# A minibinder against a phage tail assembly protein from Alcaligenes

A phenylalanine on a strand of this Alcaligenes phage tail assembly protein lay at the centre of the site, flanked by loops and close to a patch of nonpolar helical residues. A helical minibinder of 77 residues was modelled against this surface. Nothing here was measured: all structures were predictions, and every statement about binding was inferred from them.

Target sequence: MSDVKLLTVQTLSTPINAYGKEHTELRLREPTVADVRALKSLPYSFASEDPVPRPLLDVCARYIARLGEVPESAVDQLGMQDFHTLAWAVVSFFISQGSDPAAQSQA

Starting binder: SNSRLVAAMVETIKKYGKDAPDIVKQAKSNARVVLKRGTVTENALKLWEAALSVAPDDEELKELVRKAKEQLAKQAQ

Here is the predicted structure of the unmutated complex.
């Protein structure tokens, strides 16, 4: 277990049930090429003259399940604010190559 | 800045694009729309070129990138 990578830990406002347990926290590990190969999609689209990433929410849900090591049915239980926060955390793994963990912790 | 965001998106396409085939579809769809409107930016071209680099045999994307370079050159006149 390494704390130097972009590891996201989210305290959940609405607990979720996974594997017979209630969880009040979800931890996302950093994605790898294998994760991308498995899901065949990035969690955002690009594609305008103004290159703003647009989260692809169905893909984000699949990444949250995979990186958080919970079933997709558990992701379906997330409150919308928790889901939105986690979706952007997923996107940020892919667009934060110029950021370091210390800068993120200050925000 | 937009230039740092574009660079990060280019890096992501290069690293993952062969395993995420929807990127090429998105690039082609975007390029078709932008070229029809007639104003191309360097940042958009960078993203389309990144998509082409992971799908170099896509003939439509090659042509779209070629047209985008021509259009950008005209805008610089």
């Amino acid at each position: 277990m390494s704390d130097v990578k972009l590891l996201t830990v989210q305290t959940l406002s609405t607990p979720i049930n996974a594997y017979g347990k209630e969880h009040t926290e979800l931890r996302l590990r950093e994605p790898t090429v294998a994760d991308v190969r498995a899901l065949k999609s990035l969690p955002y689209s690009f594609a305008s003259e103004d290159p703003v990433p647009r989260p692809l929410l169905d893909v984000c849900a699949r990444y949250i399940a995979r990186l958080g090591e919970v079933p997709e049915s558990a992701v379906d239980q997330l409150g919308m604010q928790d889901f939105h926060t986690l979706a952007w955390a997923v996107v940020s793994f892919f667009i934060s190559q110029g950021s370091d963990p210390a800068a993120q912790s200050q925000a | 800045s937009n230039s740092r965001l574009v660079a990060a998106m280019v890096e992501t396409i290069k690293k993952y694009g062969k395993d995420a085939p929807d990127i090429v579809k998105q690039a082609k769809s975007n390029a078709r729309v932008v070229l029809k409107r007639g104003t191309v930016t360097e940042n958009a071209l960078k993203l389309w070129e990144a998509a082409l680099s992971v799908a170099p045999d896509d003939e439509e994307l090659k042509e779209l990138v070629r047209k985008a370079k021509e259009q950008l050159a005209k805008q610089a006149q």

At each step, a script mutated the reference, meaning the best binder so far, and the variant was compared with it. All mutations were in the binder, and residues of the other chain are marked as the target's.

## Step 1: p.Asp19Gly + p.Ala27Ile

Asp19, in helix 1, lay against target Val36 and formed a salt bridge with target Arg37. Ala27, in helix 2, only grazed target Phe46. The pair was a predicted regression from the reference. No reliable pose emerged, so either the missing charge or the added bulk could have been responsible.

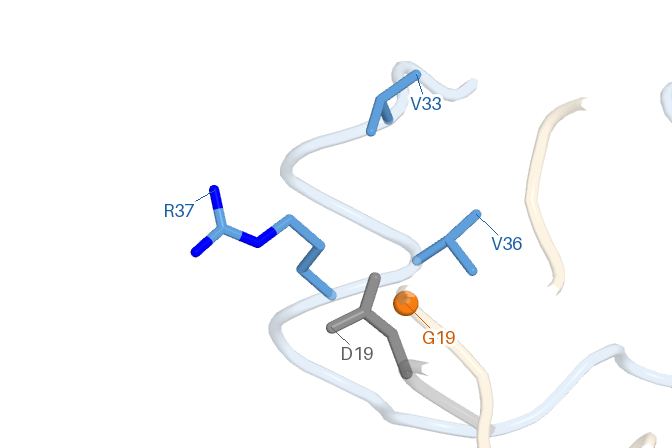
The p.Asp19Gly mutation beside target Val33, Val36 and Arg37, with the old side chain in gray, the new in orange and target residues in blue. Here and below, any dashes link polar atoms that lie close in one sampled model; the discussion ignores those that don't recur across predictions.

## Step 2: p.Ala20Leu + p.Leu47Val

Ala20, in the loop after helix 1, rested on target Ser41, while Leu47 in helix 3 met target Phe46 and Pro51. The predicted effect was affinity-reducing. The binder could not be placed with confidence. Leucine may have crowded the loop, or valine may have fallen short of its partners.

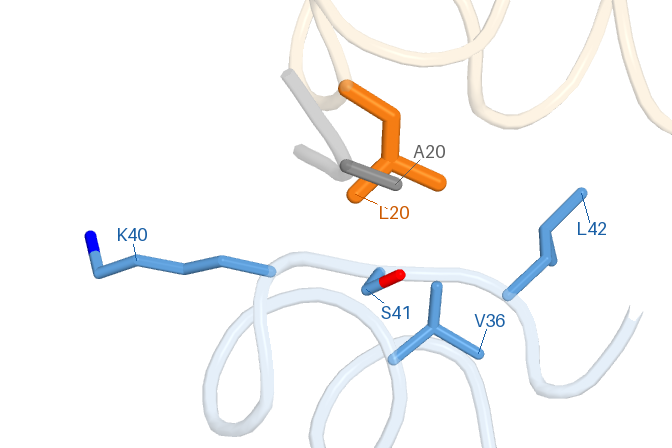
The p.Ala20Leu mutation with target Val36, Lys40, Ser41 and Leu42.

## Step 3: p.Asp22Phe

Asp22, early in helix 2, brushed target Lys40 and Ser41. Phenylalanine here appeared in the model to impair binding. The pose was uncertain, but a large nonpolar ring plausibly suited this polar stretch of loop poorly.

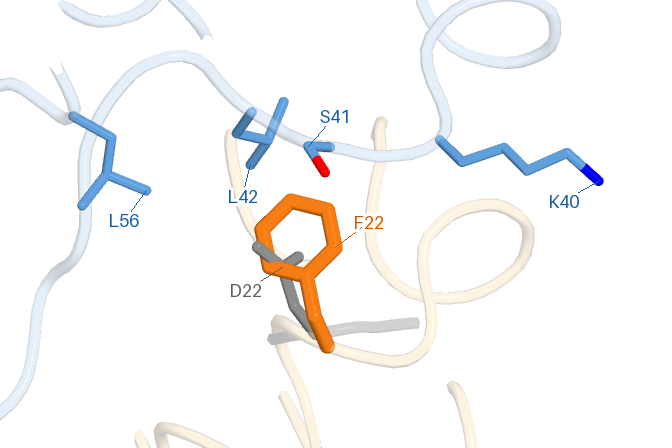
The p.Asp22Phe variant laid onto the earlier design's pose, near target Lys40, Ser41, Leu42 and Leu56.

## Step 4: p.Asp19Glu + p.Gln26Ser

Asp19 paired with target Arg37, and Gln26 in helix 2 leaned on target Ser45. With both mutations installed, the design was predicted to be a roughly equivalent binder. Glu19 kept the salt bridge, Ser26 hydrogen-bonded to the backbone of target Phe46, and binder Asn30 gained a bond to the backbone of target Ser48. These bonds brought no clear advantage, and the reference stayed.

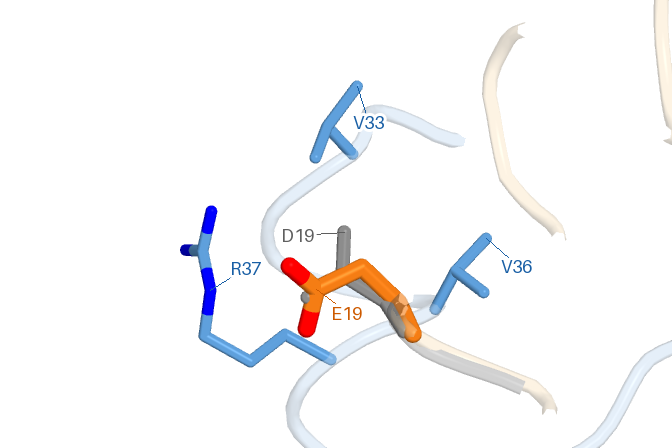
The p.Asp19Glu mutation with target Val33, Val36 and Arg37.

## Step 5: p.Ala8Leu + p.Tyr16Arg

In helix 1, Ala8 touched target Ile95, and Tyr16 sat among target Val33, Val36, Leu42 and Phe94. The variant was a large predicted regression from the reference. It had no trustworthy pose. Putting a charge among nonpolar side chains was a likely cost, although the leucine's share could not be separated.

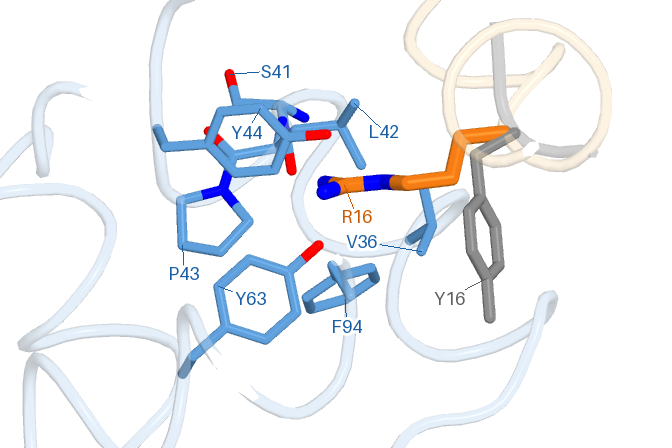
The p.Tyr16Arg variant laid onto the earlier design's pose, near target Val36, Leu42, Tyr44 and Phe94.

## Step 6: p.Asp19Glu

Asp19, which met target Val36 and Arg37, was now lengthened on its own. The mutation was computed to be about affinity-neutral. Glutamate preserved those contacts, salt bridge included, and also reached target Val33. Either acid seemed able to serve the arginine, and Asp19 was retained.

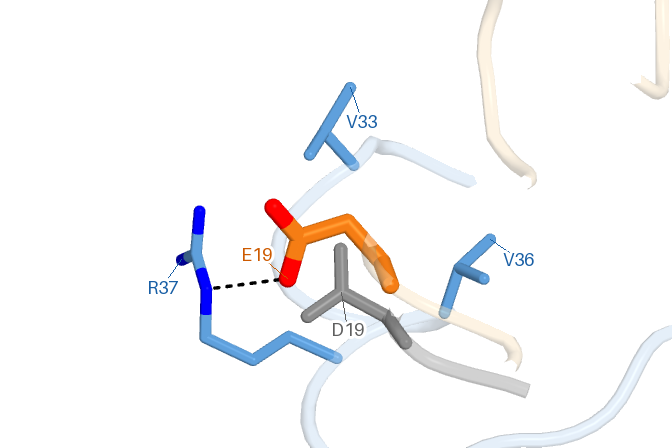
The p.Asp19Glu mutation beside target Val33, Val36 and Arg37.

## Step 7: p.Asp19Lys

This mutation reversed the charge of Asp19, the partner of target Arg37. As modelled, it appeared to impair binding. Lysine touched target Val33, Val36 and Arg37, just as glutamate had, but formed no salt bridge. The comparison pointed to charge, since a favourable pairing had given way to like charges side by side.

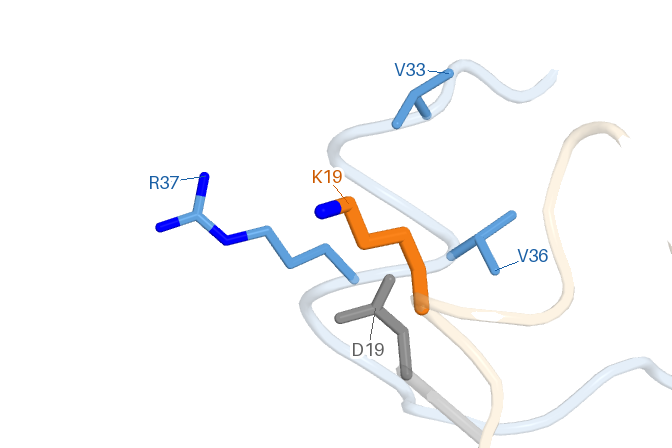
The p.Asp19Lys mutation with target Val33, Val36 and Arg37.

## Step 8: p.Tyr16Phe

Tyr16, nestled against target Val33, Val36, Leu42 and Phe94, lost its hydroxyl. With phenylalanine installed, the binder was expected to be about equivalent. The ring kept the same partners and added target Gln97, suggesting that the hydroxyl contributed little. The reference kept its tyrosine.

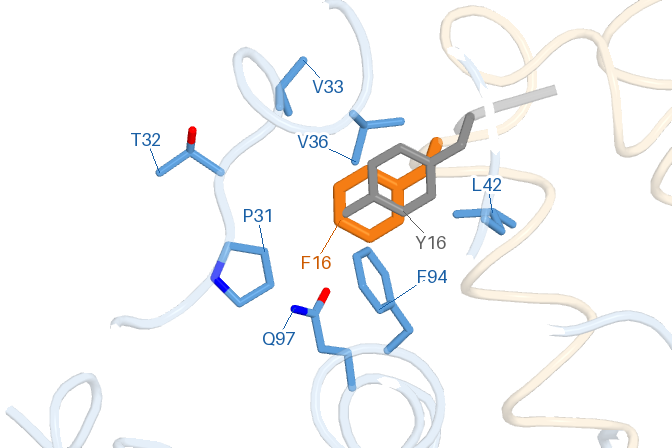
The p.Tyr16Phe mutation among target Val33, Val36, Leu42, Phe94 and Gln97.

## Step 9: p.Ala44His

Ala44, in helix 3, had only a glancing contact with target Ser48. Histidine was a predicted improvement on the reference. It hydrogen-bonded to the backbone of target Ser48 and lay against target Pro51. Its polar ring probably suited this loop by offering both a bonding group and a flat face, neither available from alanine. The variant became the reference.

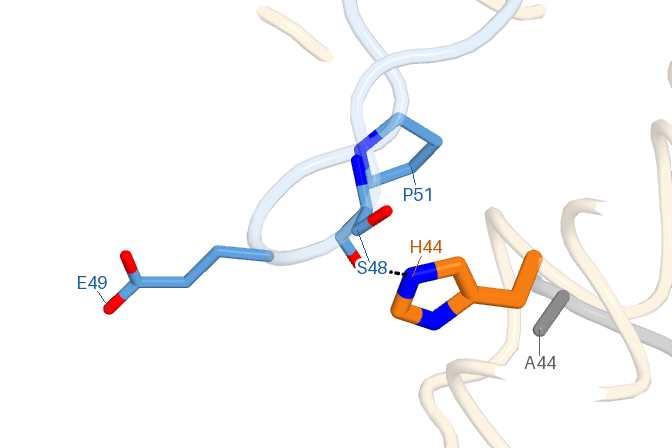
The p.Ala44His mutation with target Ser48, Glu49 and Pro51.

## Step 10: p.Asp22Asn

In the new reference, Asp22 formed a hydrogen bond with target Ser41. The change to asparagine was predicted to be affinity-enhancing. Asn22 rested on target Ser41 and bonded to the backbone of target Leu42, although binder Val34 lost touch with target Ser48. An amide can donate a hydrogen bond where a carboxylate only accepts, which may explain the gain. Asn22 was carried forward.

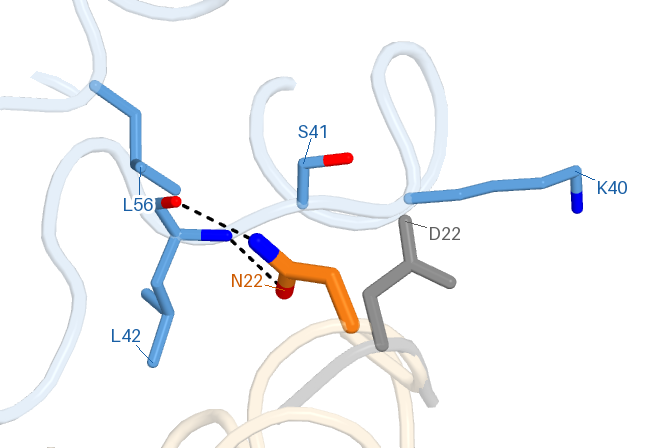
The p.Asp22Asn mutation with target Lys40, Ser41, Leu42 and Leu56.

## Step 11: p.Leu5Val + p.Asn22Leu

Leu5, in helix 1, covered target Val52, Pro53 and Ile95, while Asn22 engaged target Ser41 and the Leu42 backbone. The modelled pair appeared to impair binding. Val5 reached only target Pro53, and Leu22 skimmed target Ser41 with no hydrogen bond. Binder Ala20 also left target Leu42, while Gln26 gained contact with target Phe46. Both mutations gave something up, so neither could be singled out.

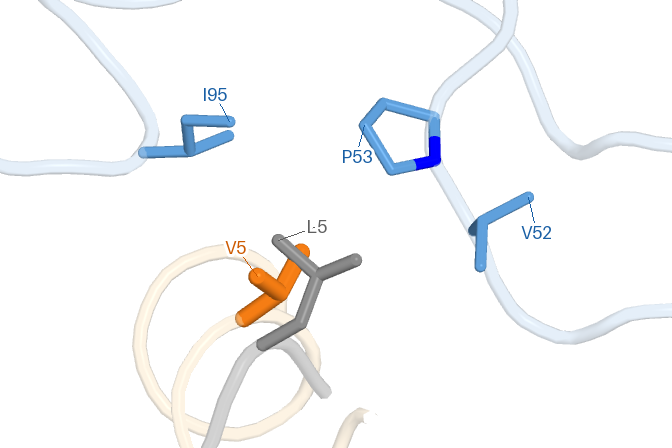
The p.Leu5Val mutation with target Val52, Pro53 and Ile95.

## Step 12: p.Tyr16Val + p.Ala27Tyr

Tyr16 occupied the nonpolar patch around target Val36 and Phe94, and Ala27 now touched target Phe46. With both mutations installed, the design was predicted to be a far inferior binder. No dependable pose was found. Valine may have left the patch underfilled, and tyrosine may have been too large beside target Phe46.

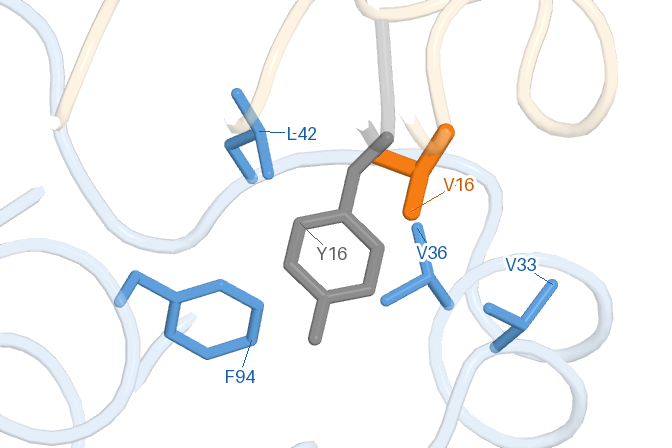
The p.Tyr16Val mutation with target Val33, Val36, Leu42 and Phe94.

## Step 13: p.Ala20Leu

Ala20, by now against target Ser41 and Leu42, was enlarged on its own. The result was a large predicted regression from the reference. Leucine added contacts with target Val36 and Lys40, but binder Pro21 lost target Lys40, and Asn22 lost both target Ser41 and its backbone bond to target Leu42. The larger side chain seemed to wedge its neighbours away from the target loop, so its own extra contacts were misleading.

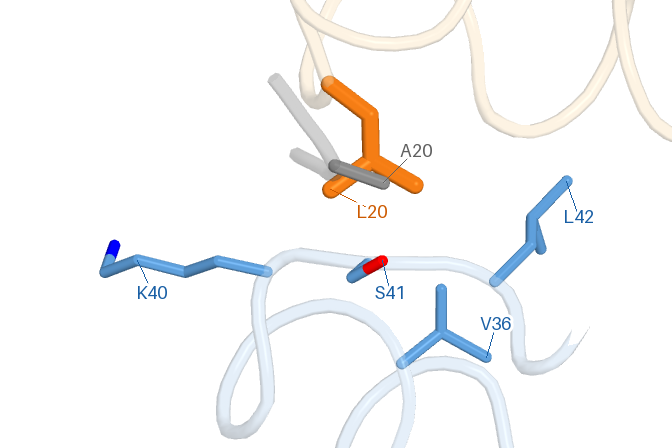
The p.Ala20Leu mutation beside target Val36, Lys40, Ser41 and Leu42.

## Step 14: p.Thr12Ser + p.Lys67Gln

Thr12, in helix 1, touched target Leu42 and Phe94 and hydrogen-bonded to the latter's backbone. Lys67, in helix 4, had no lasting contact with the target. The pair was computed to be affinity-enhancing, and both mutations entered the reference.

Ser12 kept the backbone bond and added a hydrogen bond to target Tyr44, while Gln67 stayed off the interface. Binder Asn2 and Val34 gained contact with target Val52 and Ser48, respectively, and Asn30 traded its bond to the target Ala47 backbone for one to target Ser48. Binder Leu5 left target Ile95, and Ala27 left target Phe46. Dropping the threonine methyl may have let the binder settle differently, but an indirect effect of Gln67 could not be excluded.

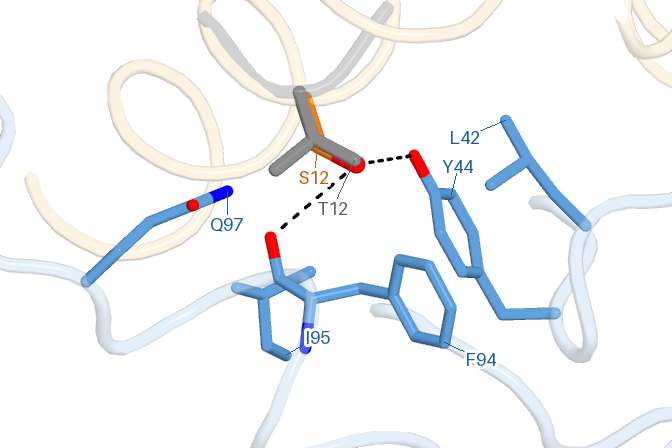
The p.Thr12Ser mutation with target Leu42, Tyr44, Phe94 and Ile95.

## Step 15: p.Asn2Arg + p.Asn22Asp

Asn2, near the N-terminus, hydrogen-bonded to target Asp50 and touched target Val52. Asn22 held the backbone of target Leu42. Together the mutations appeared in the model to impair binding. Arg2 formed a salt bridge with target Asp50, but Asp22 bonded only to target Ser41. Binder Ile23 lost target Tyr44, and Asn30 lost its bond to target Ser48. Step 10 made the return to aspartate the likelier cause, although arginine was never tested alone.

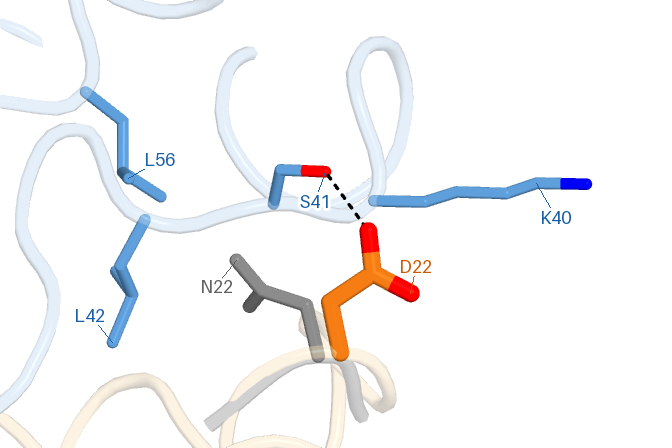
The p.Asn22Asp mutation with target Lys40, Ser41, Leu42 and Leu56.

## Step 16: p.Tyr16Ser

Tyr16 still spanned target Val33, Val36, Leu42 and Phe94. With serine installed, the design was expected to be a far inferior binder. Ser16 touched only target Val36, binder Ser12 lost its bond to the target Phe94 backbone, and Asn2 left target Val52. Since phenylalanine had been tolerated, the ring probably anchored helix 1, a reading that also fitted steps 5 and 12.

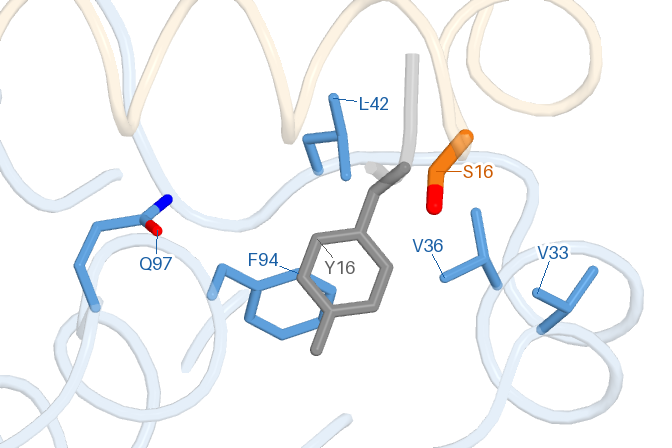
The p.Tyr16Ser mutation with target Val33, Val36, Leu42 and Phe94.

## Step 17: p.Ile13Leu + p.Val34Ser

Ile13, in helix 1, lay on target Phe46, and Val34, in helix 2, on target Ser48. The pair was a predicted regression from the reference. Leu13 still met target Phe46, but binder Met9 no longer did, and Ser34 made only faint contact with target Ser48. Looser packing at either place could have accounted for the decline.

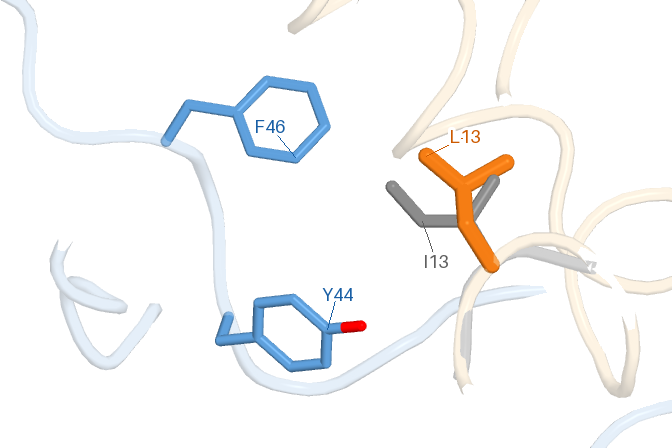
The p.Ile13Leu mutation with target Tyr44 and Phe46.

## Step 18: p.Ala8Met

Ala8, in helix 1, touched target Ile95. Methionine was predicted to be about affinity-neutral. It reached target Ser96 as well as Ile95. Binder Ser12 gained contact with target Ile95, while Lys15 bonded to the backbone of target Gln97 and Gln26 to target Ser45. The contacts did not explain why no gain followed, and Ala8 stayed.

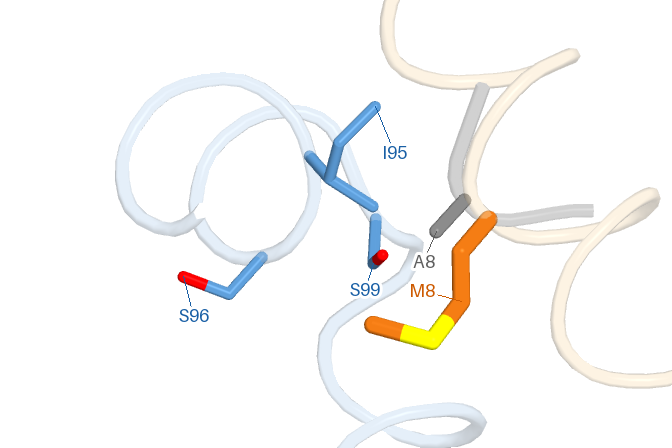
The p.Ala8Met mutation with target Ile95, Ser96 and Ser99.

## The final design

The best design came from step 14 and carried p.Thr12Ser + p.Asp22Asn + p.Ala44His + p.Lys67Gln. It was predicted to bind far better than the starting design, with a confidently modelled interface.

Final binder: SNSRLVAAMVESIKKYGKDAPNIVKQAKSNARVVLKRGTVTENHLKLWEAALSVAPDDEELKELVRQAKEQLAKQAQ

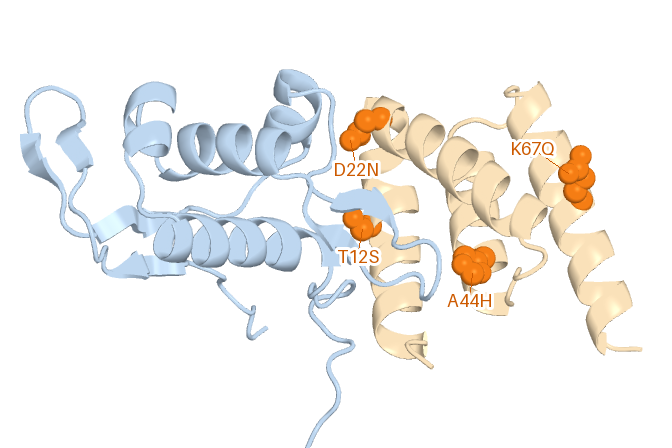
The whole final complex, with the target in pale blue, the binder in pale orange and the side chains that differ from the start as orange spheres.

## What the target wanted from a binder

The predictions favoured an aromatic ring, tyrosine or phenylalanine, at binder position 16 against target Val33, Val36, Leu42 and Phe94. Binder Met9, Ile13, Ile23 and Leu47 gave target Phe46 a nonpolar surround, and Leu5 covered target Pro53.

Around this core, the models favoured an acid at binder position 19 for target Arg37, asparagine at 22 for the target Leu42 backbone, and histidine at 44 for target Ser48 and Pro51. Serine at 12 linked target Tyr44 and Phe94, though its predicted benefit was seen only alongside Gln67. Position 20 did best as the small alanine.

The predictions argued against a small or charged residue at binder position 16, a positive charge at 19, bulk at 20 and a large nonpolar side chain at 22. Enlarging position 27 or shrinking 5, 34 or 47 was also suspect, but these were tested only in pairs. Added contacts were a poor guide, especially when the new side chain cost its neighbours their hold on the target.